# Designing a minibinder for a Corynebacterium SMI1/KNR4 family protein

The target is an SMI1/KNR4 family protein from Corynebacterium.

Target sequence: MTASHYEGLIEMLDAPEKEPGRLIPWIRGFDPDVIEFSLACVPDWVPSEYHEFFNSYVAFEFEYGEWFAPNRPPSDPSSVQSGCSSLREAAEAFGADPDAWFPVGMFDGDDYVAYHRKNDGAIEFGRYHFLDREFLDGPYPSMAEWMQTYGVEL

Starting binder sequence: MSASDFKGFLVMHGRTTVYVDTFEELIDKSVEILRESPIPPIVYPVREDDRAVKIPPEILEELIRRVAEEL

Predicted complex (target, then binder):
Amino acid sequence: MTASHYEGLIEMLDAPEKEPGRLIPWIRGFDPDVIEFSLACVPDWVPSEYHEFFNSYVAFEFEYGEWFAPNRPPSDPSSVQSGCSSLREAAEAFGADPDAWFPVGMFDGDDYVAYHRKNDGAIEFGRYHFLDREFLDGPYPSMAEWMQTYGVEL
Amino acid sequence: MSASDFKGFLVMHGRTTVYVDTFEELIDKSVEILRESPIPPIVYPVREDDRAVKIPPEILEELIRRVAEEL
């Protein structure tokens, strides 16, 4: 890729590296050995921007939510594995196809920030509530676009 | 591999990510966390090329030993 999907976020989220924080923009992501196990759980249809994020950054803190991060061990409630299990339970409980969804995070009230593959194959991303069957924020074309609106508006 | 070979260390605990410059600061931050939480931080050394890597086992063992002395 000739340009990062996240290039605009660096300027907006540039915080001192010693602050507890949303983003540490000068660290060039995790070595693959750190996250490879968890990234193997990611469905093939999830856009490459998801993987590219962790090649560029080590953190992105949701001020009002949880981030399901690939560097967390599977037993951690904030792991990719735990997020996928949690979303599967919610999707099945409310009649959605859990294989059409991949969670990146969750806000209070069990709203998942997630990729959704529609029946026509198009991919969307946003904050979705399975009980109400609606996006509370979005849908957006990508996680990168969601992060820009999330970071700017907060 | 020596702890001094790294530029610094990422310390991740809960929703918090912080960066410390030295192994001694890493010990101090780990002790601070463990005095208030039973869950240890996850630590990633940062190389000179700014890449976060798995902590080498010998460094992790030394960190655990040093932290235990303070608790």

All structures and outcomes here are computed predictions rather than measurements, and real binding may differ.

## The binder's fourth strand and its surroundings

How does Ala52Val change the starting binder's affinity for the target?

Result: It is predicted to lower it sharply. Binder Ala52, on the fourth strand, forms backbone hydrogen bonds with target Gly29 and Asp31 and rests against target Phe30. With valine, no reliable binding arrangement emerges. A branched side chain may be harder to accommodate where the two backbones meet. The starting design remains the incumbent, the best so far.

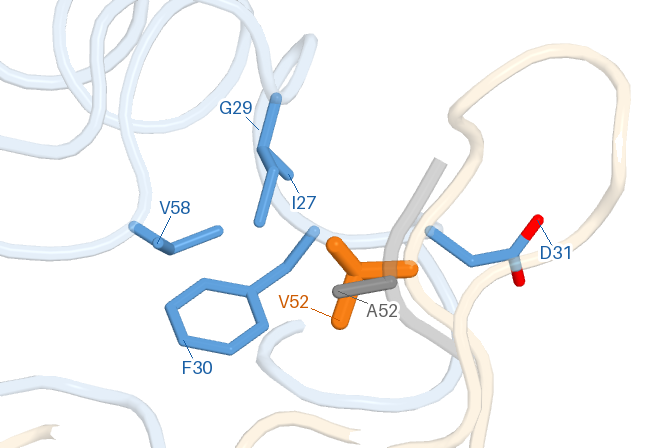
Ala52Val overlaid on the incumbent's pose, with the old side chain gray, the new one orange and target residues, including Gly29, Phe30 and Asp31, blue. Only one of the repeated predictions is pictured each time, with dashes for its possible hydrogen bonds; the description keeps to bonds found in a majority of the models.

Suppose someone swaps in Tyr19Arg/Arg35Lys/Lys54Glu. Is that an upgrade for binding?

Result: No, a large predicted downgrade. In the incumbent, Tyr19 lies against target Trp26, Lys54 contacts target Asp33 and Val34, and helical Arg35 has no stable partner on the target. The variant cannot be placed with confidence. Glutamate near target Asp33 could be repelled, but this step cannot separate the three changes.

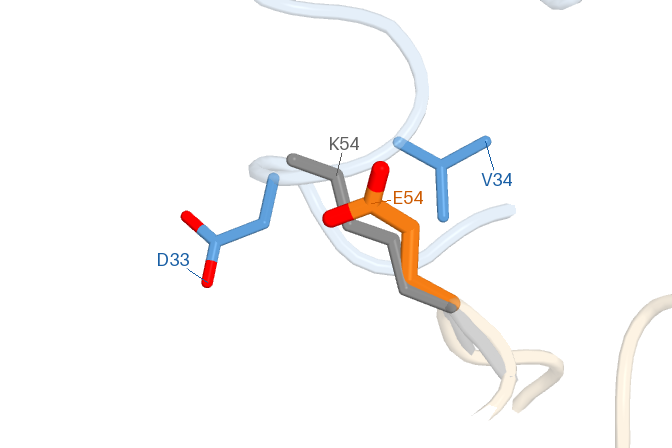
Lys54Glu overlaid on the incumbent's pose, beside target Asp33 and Val34.

Is Val53Ala expected to enhance or reduce affinity?

Result: It is expected to enhance it, and the variant becomes the incumbent. Binder Val53, in the loop after the fourth strand, presses against target Asp31, whereas alanine only grazes target Asp31 and Val34. Binder Arg51 trades its packing against target Phe30 and Asp31 for a hydrogen bond to the Phe30 backbone and a salt bridge with Asp31. The smaller residue may make room for these bonds, although binder Arg15 loses its salt bridge with target Glu66.

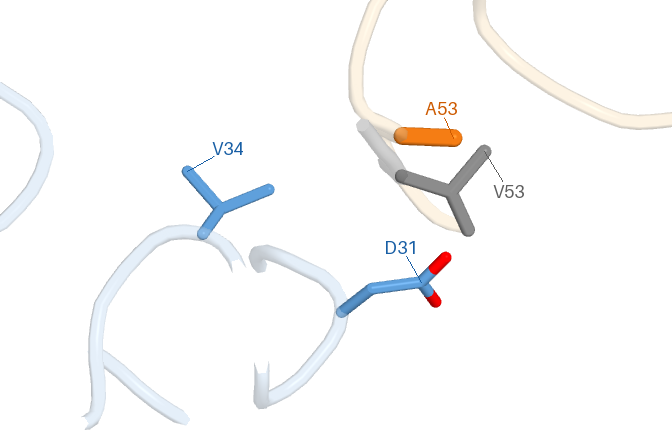
Val53Ala beside target Asp31 and Val34.

Would Arg47Met/Ala52Glu likely compromise the binder's hold on the target?

Result: Yes, the predicted hold is far weaker. Binder Arg47, on the third strand, forms a salt bridge with target Asp31 that methionine cannot make, and glutamate brings bulk and negative charge to the backbone pairing at that same aspartate. Either could explain why the variant has no dependable pose.

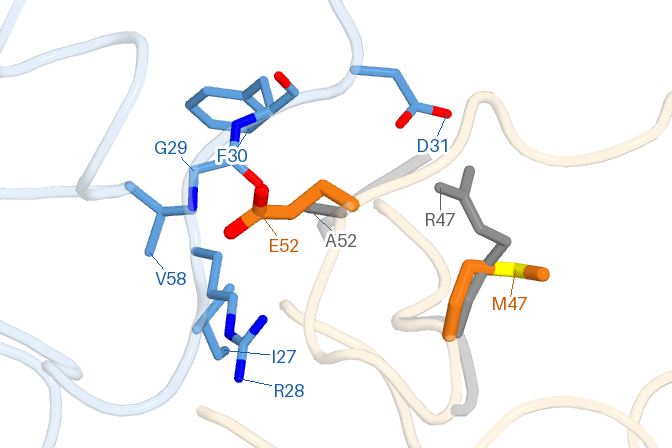
Arg47Met/Ala52Glu overlaid on the incumbent's pose, near target Gly29, Phe30 and Asp31.

How does Arg47His change affinity for the target?

Result: Predicted affinity is about the same, and the incumbent keeps Arg47. Histidine replaces the salt bridge to target Asp31 with a hydrogen bond, which suggests that a polar partner is enough here, even without a full positive charge.

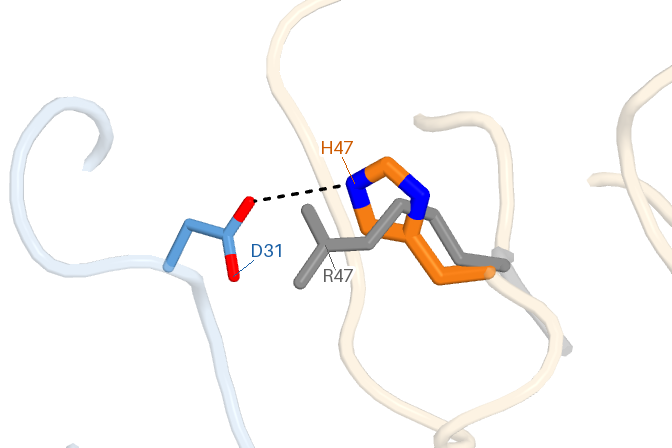
Arg47His beside target Asp31.

Suppose the change is Arg51Gln. Is that an upgrade for binding?

Result: No, it is modelled as a major downgrade. Binder Arg51 hydrogen-bonds to the backbone of target Arg28 and Phe30, lies along Arg28 and pairs its charge with target Asp31. The glutamine variant has no convincing placement, perhaps because a shorter, neutral side chain cannot serve all these partners.

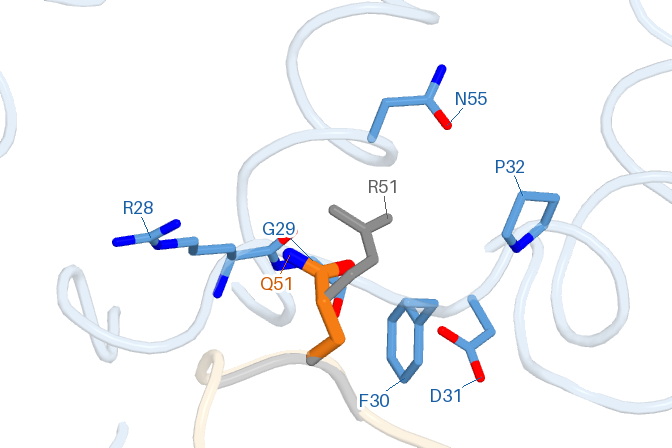
Arg51Gln overlaid on the incumbent's pose, near target Arg28, Phe30 and Asp31.

Is Leu10Ala/Ala52Pro expected to enhance or reduce affinity?

Result: It is expected to reduce it greatly, and the binder's position becomes uncertain. Binder Leu10, on the first strand, touches target Val58, which alanine may not reach. Proline lacks the backbone NH that binder Ala52 offers in pairing with target Gly29 and Asp31. Both changes are plausible causes.

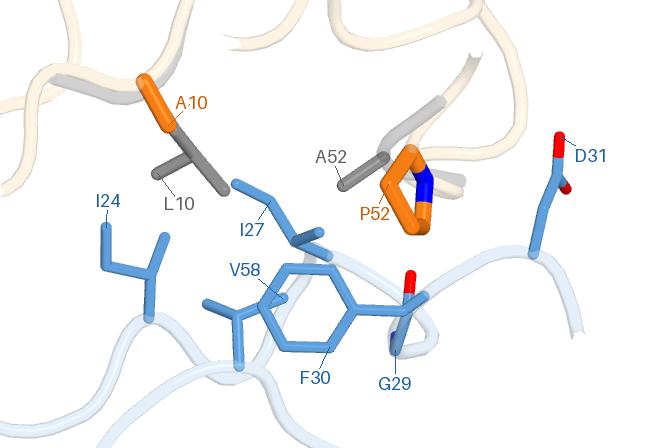
Leu10Ala/Ala52Pro overlaid on the incumbent's pose, near target Gly29, Phe30, Asp31 and Val58.

Would Arg47Gln/Ala52Val/Ala53Glu likely compromise the binder's hold?

Result: Yes, severely in the prediction, which yields no trustworthy complex. In the incumbent, all three positions meet target Asp31: Arg47 by a salt bridge, Ala52 through its backbone and Ala53 by a light touch. Ala52Val is already unfavorable alone in the starting design, and glutamate at binder position 53 may add charge repulsion.

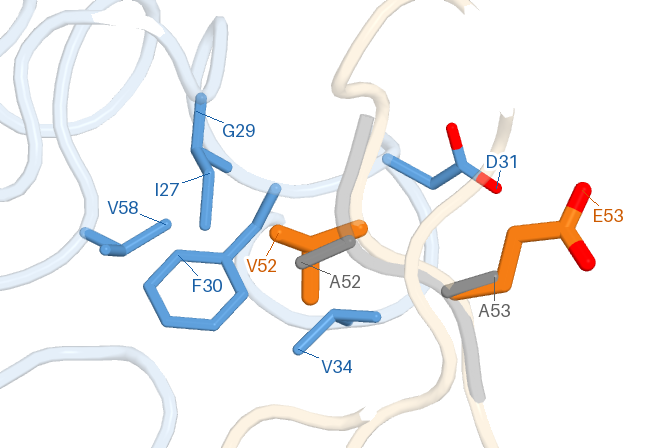
Ala52Val/Ala53Glu overlaid on the incumbent's pose, near target Phe30, Asp31 and Val34.

## Across the strands, around target Phe30 and Asp31

How does Met12Phe/Pro40Ala change affinity for the target?

Result: It is predicted to raise it, and both changes join Val53Ala in the incumbent. On the binder's first strand, Met12 contacts target Phe30 and Val58, while phenylalanine contacts target Phe30, Asn71 and Arg72. Binder Arg15 regains its salt bridge with target Glu66 and binder Thr17 gains a hydrogen bond to target Glu61, though binder Tyr44 loses one to target Asn71. Binder loop position 40 makes no lasting contact either way, so the aromatic ring is the likelier contributor, but it is not tested alone.

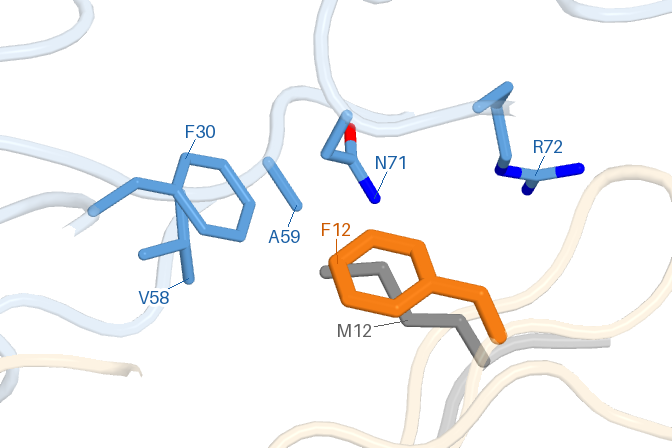
Met12Phe among target Phe30, Val58, Asn71 and Arg72.

Suppose someone swaps in Ala3Ser/Val46Ile/Arg47Asn. Is that an upgrade for binding?

Result: Yes, a predicted upgrade, and all three changes are carried forward. On the binder's third strand, Val46 only brushes target Ile27, whereas the longer isoleucine settles against it. Binder Asn47 holds target Asp31 with a hydrogen bond in place of the salt bridge, and binder loop position 3 has no consistent contact before or after. Better hydrophobic packing is a reasonable explanation, though the credit cannot be divided.

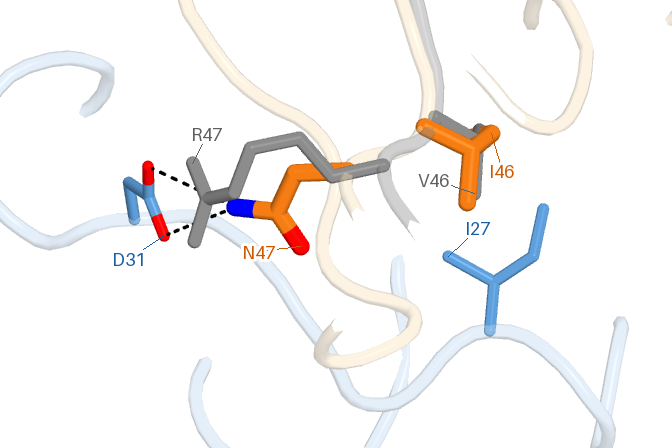
Val46Ile/Arg47Asn beside target Ile27 and Asp31.

Is Ala53Leu expected to enhance or reduce affinity?

Result: It is expected to reduce it steeply. Leucine leans on target Asp31, which alanine hardly reaches, and that aspartate loses both its hydrogen bond from binder Asn47 and its salt bridge with binder Arg51. This mirrors the Val53Ala step and suggests that bulk here keeps the aspartate from its polar partners.

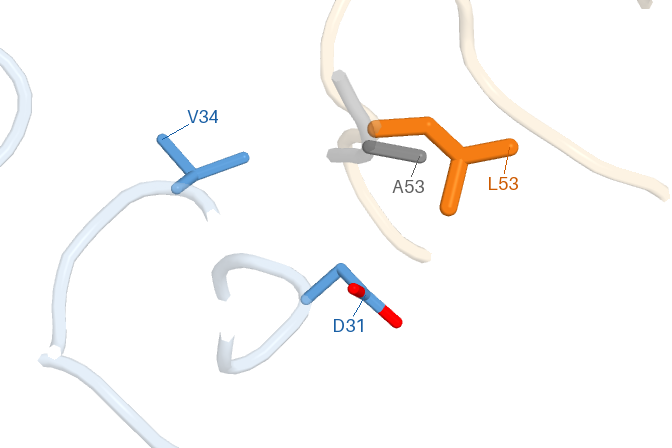
Ala53Leu beside target Asp31 and Val34.

Would Ile42Gln/Arg51Tyr likely compromise the binder's hold?

Result: Yes, the modelled hold is much weaker. Binder position 42, on the third strand, touches target Pro73 with either side chain. Binder Tyr51 rests against target Arg28 and Gly29, but lacks arginine's salt bridge with target Asp31 and its hydrogen bonds to the target backbone at Arg28, Phe30 and Asn55. Binder Asn47 also lets go of the aspartate. Losing this network is the likely cause, in line with Arg51Gln, although Ile42Gln may contribute.

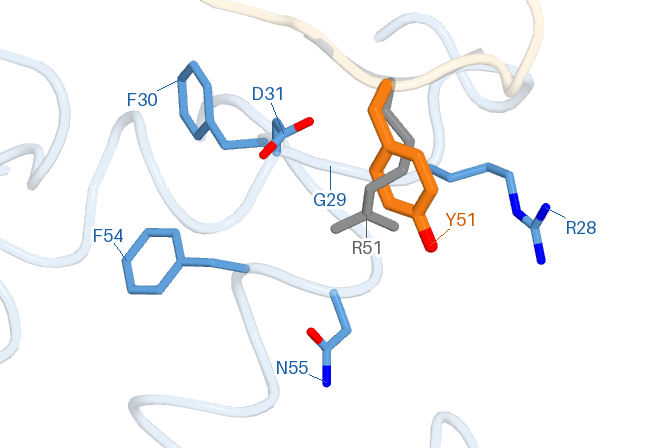
Arg51Tyr among target Arg28, Gly29, Phe30, Asp31 and Asn55.

## The loop between the binder's first two strands and its surroundings

How does Arg15Glu change affinity for the target?

Result: Computed affinity falls a long way. From this loop, binder Arg15 forms salt bridges with target Glu66 and Asp108, lies against target Gly65 and hydrogen-bonds to its backbone. Glutamate gives up these contacts and puts a negative charge close to target Glu66, so repulsion probably replaces attraction. Binder Thr17 also loses a hydrogen bond to target Glu61, and contacts gained elsewhere do not compensate.

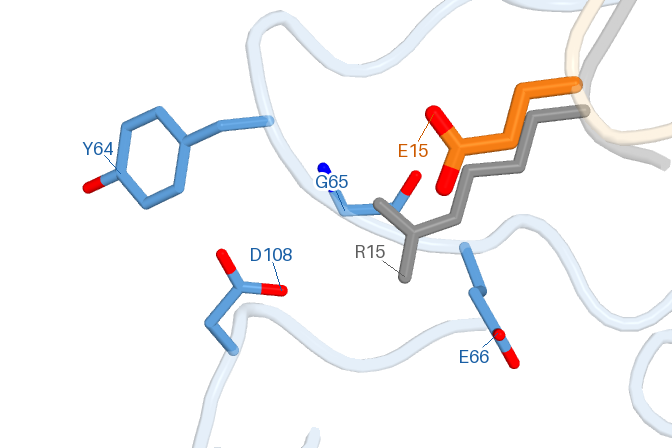
Arg15Glu near target Gly65, Glu66 and Asp108.

Suppose the changes are Ser3Ala/Phe12Met. Is that an upgrade for binding?

Result: No, a predicted downgrade. Both changes restore starting residues, and binder position 3 still has no regular contact. Methionine keeps the ring's contact with target Phe30 but not that with target Arg72. Binder Thr17 loses its hydrogen bonds to target Glu61, and binder Arg51 its salt bridge with target Asp31. This strengthens the case for phenylalanine without isolating it.

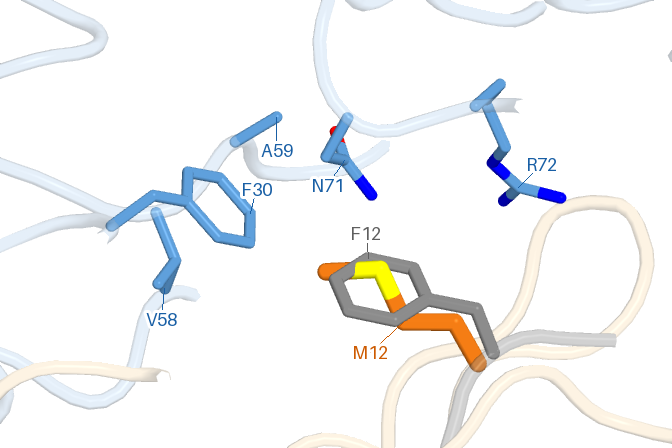
Phe12Met near target Phe30, Asn71 and Arg72.

Is Leu10Phe/Arg15Lys/Tyr44Thr expected to enhance or reduce affinity?

Result: It is expected to reduce it heavily, leaving no well-defined pose. Binder Tyr44, on the third strand, spans target Phe30, Val34 and Asn71 and hydrogen-bonds to the Asn71 backbone, a reach that threonine probably lacks. Phenylalanine adds bulk where binder Leu10 meets target Val58, and lysine keeps the charge facing target Glu66 and Asp108 but has fewer ways to hydrogen-bond. Any of these could matter.

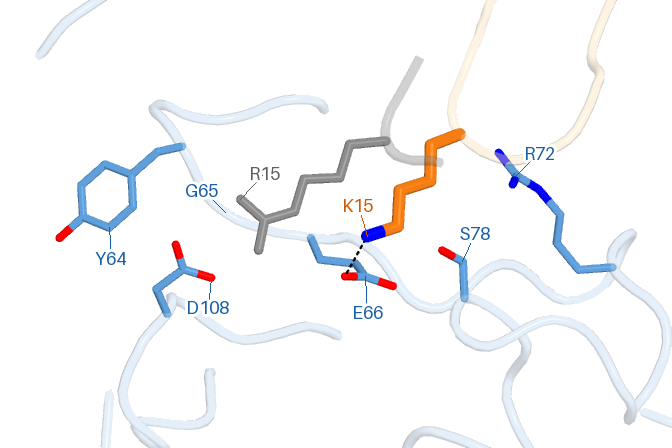
Arg15Lys near target Gly65, Glu66 and Asp108.

Would Thr17His likely compromise the binder's hold?

Result: Unlikely; the predicted hold is about the same, and the incumbent keeps Thr17. This second-strand threonine touches target Ile24 and Ala59 and hydrogen-bonds to target Glu61. Histidine retains only the contact with target Ala59, which binder Phe12 now also reaches. The lost bonds may be worth little, or the new packing may offset them.

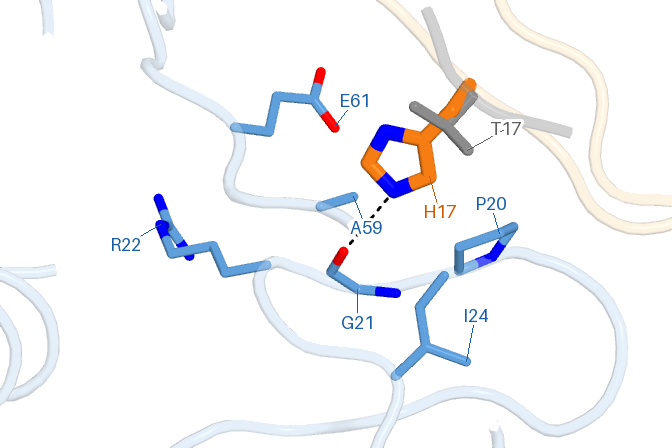
Thr17His near target Ile24, Ala59 and Glu61.

How does Arg15Glu/Tyr19Phe/Ala52Val change affinity for the target?

Result: It is predicted to lower it greatly. Binder Glu15 makes no stable contact in place of arginine's salt bridges. On the binder's second strand, Phe19 keeps tyrosine's contact with target Trp26 but not target Ile27. Binder Leu10 and Phe12 also slip off target Val58 and Phe30, respectively. Binder Val52 preserves the backbone pairing and the contact with target Phe30, so valine can fit, and its own contacts do not explain its earlier cost. Both Arg15Glu and Ala52Val are unfavorable alone in earlier steps.

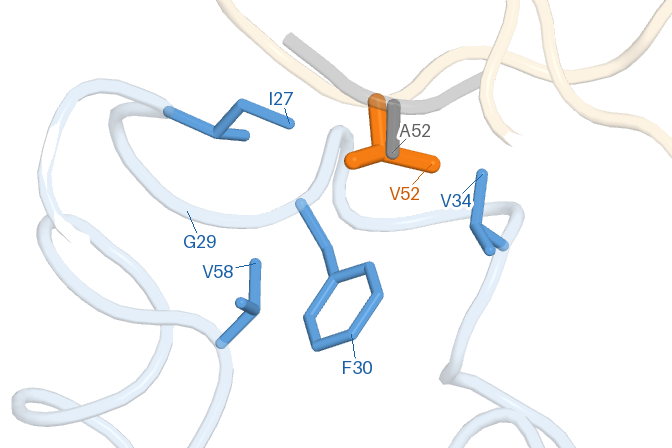
Ala52Val near target Ile27, Gly29 and Phe30.

Suppose someone swaps in Phe12Arg/Tyr44Met. Is that an upgrade for binding?

Result: No, a large computed downgrade, with no credible docking. Both binder rings lie against target Phe30, with Phe12 also reaching target Arg72 and Tyr44 reaching target Val34 and Asn71. Arginine may be repelled by target Arg72, and methionine lacks the hydroxyl for bonding to the target backbone. Their separate costs are unknown.

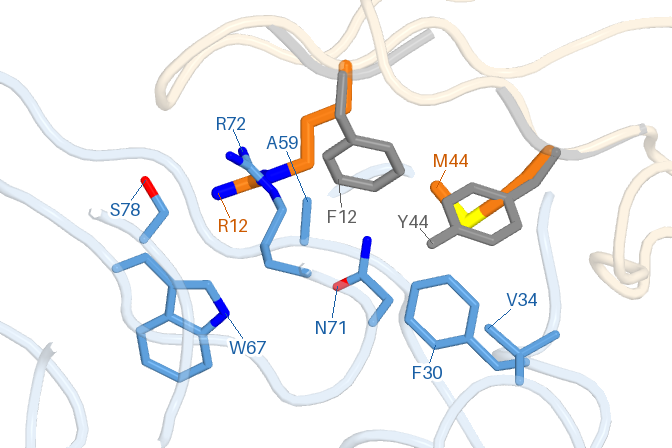
Phe12Arg/Tyr44Met overlaid on the incumbent's pose, near target Phe30, Val34, Asn71 and Arg72.

Is Gly14Phe expected to enhance or reduce affinity?

Result: It is expected to reduce it. Binder position 14 keeps its backbone hydrogen bond to target Arg72 and the ring adds no contact, so the contacts do not explain the drop. The loop may prefer a backbone shape that glycine adopts more easily.

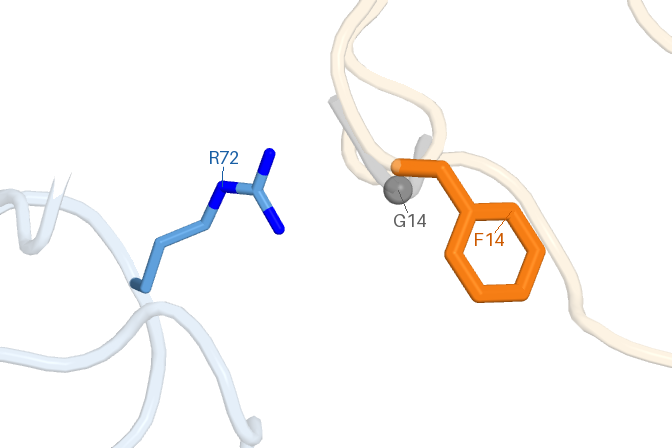
Gly14Phe beside target Arg72.

## The whole interface

The best design overall carries Ala3Ser/Met12Phe/Pro40Ala/Val46Ile/Arg47Asn/Val53Ala and is predicted to bind far better than the start.

Final binder sequence: MSSSDFKGFLVFHGRTTVYVDTFEELIDKSVEILRESPIAPIVYPINEDDRAAKIPPEILEELIRRVAEEL

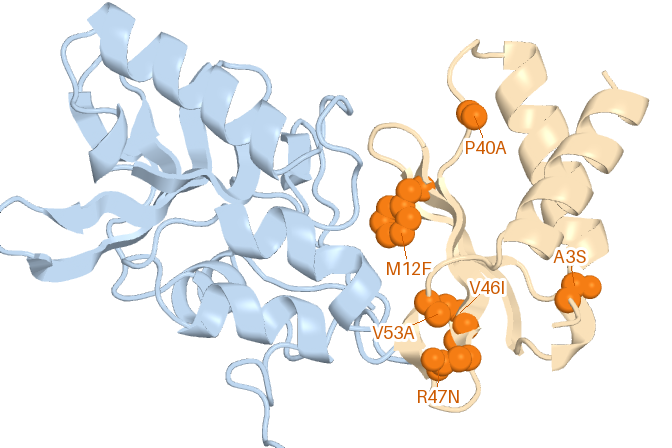
The final complex, with the target pale blue, the binder pale orange and the side chains that differ from the start shown as orange spheres.

The predictions favor a binder whose fourth strand pairs, through Asp50 and Ala52, with the backbone of target Arg28, Gly29 and Asp31. They favor alanine at binder positions 52 and 53, arginine at 51 to link the target backbone with Asp31, and a hydrogen-bond donor at 47, where arginine, histidine and asparagine all appear workable.

They also favor aromatic binder residues, Phe12 and Tyr44, around target Phe30. Binder Leu10 covers target Val58, and binder Tyr19 and Ile46 together cover target Trp26 and Ile27, although the evidence for all these packing positions comes from combined changes. In the binder's loop, the preference is for glycine at 14 and arginine at 15, facing target Glu66 and Asp108, while nearby position 17 accepts threonine or histidine.

The predictions argue against larger side chains at binder positions 14, 52 and 53, replacing Arg51, removing both rings that flank target Phe30, and placing negative charge beside the target's acidic residues.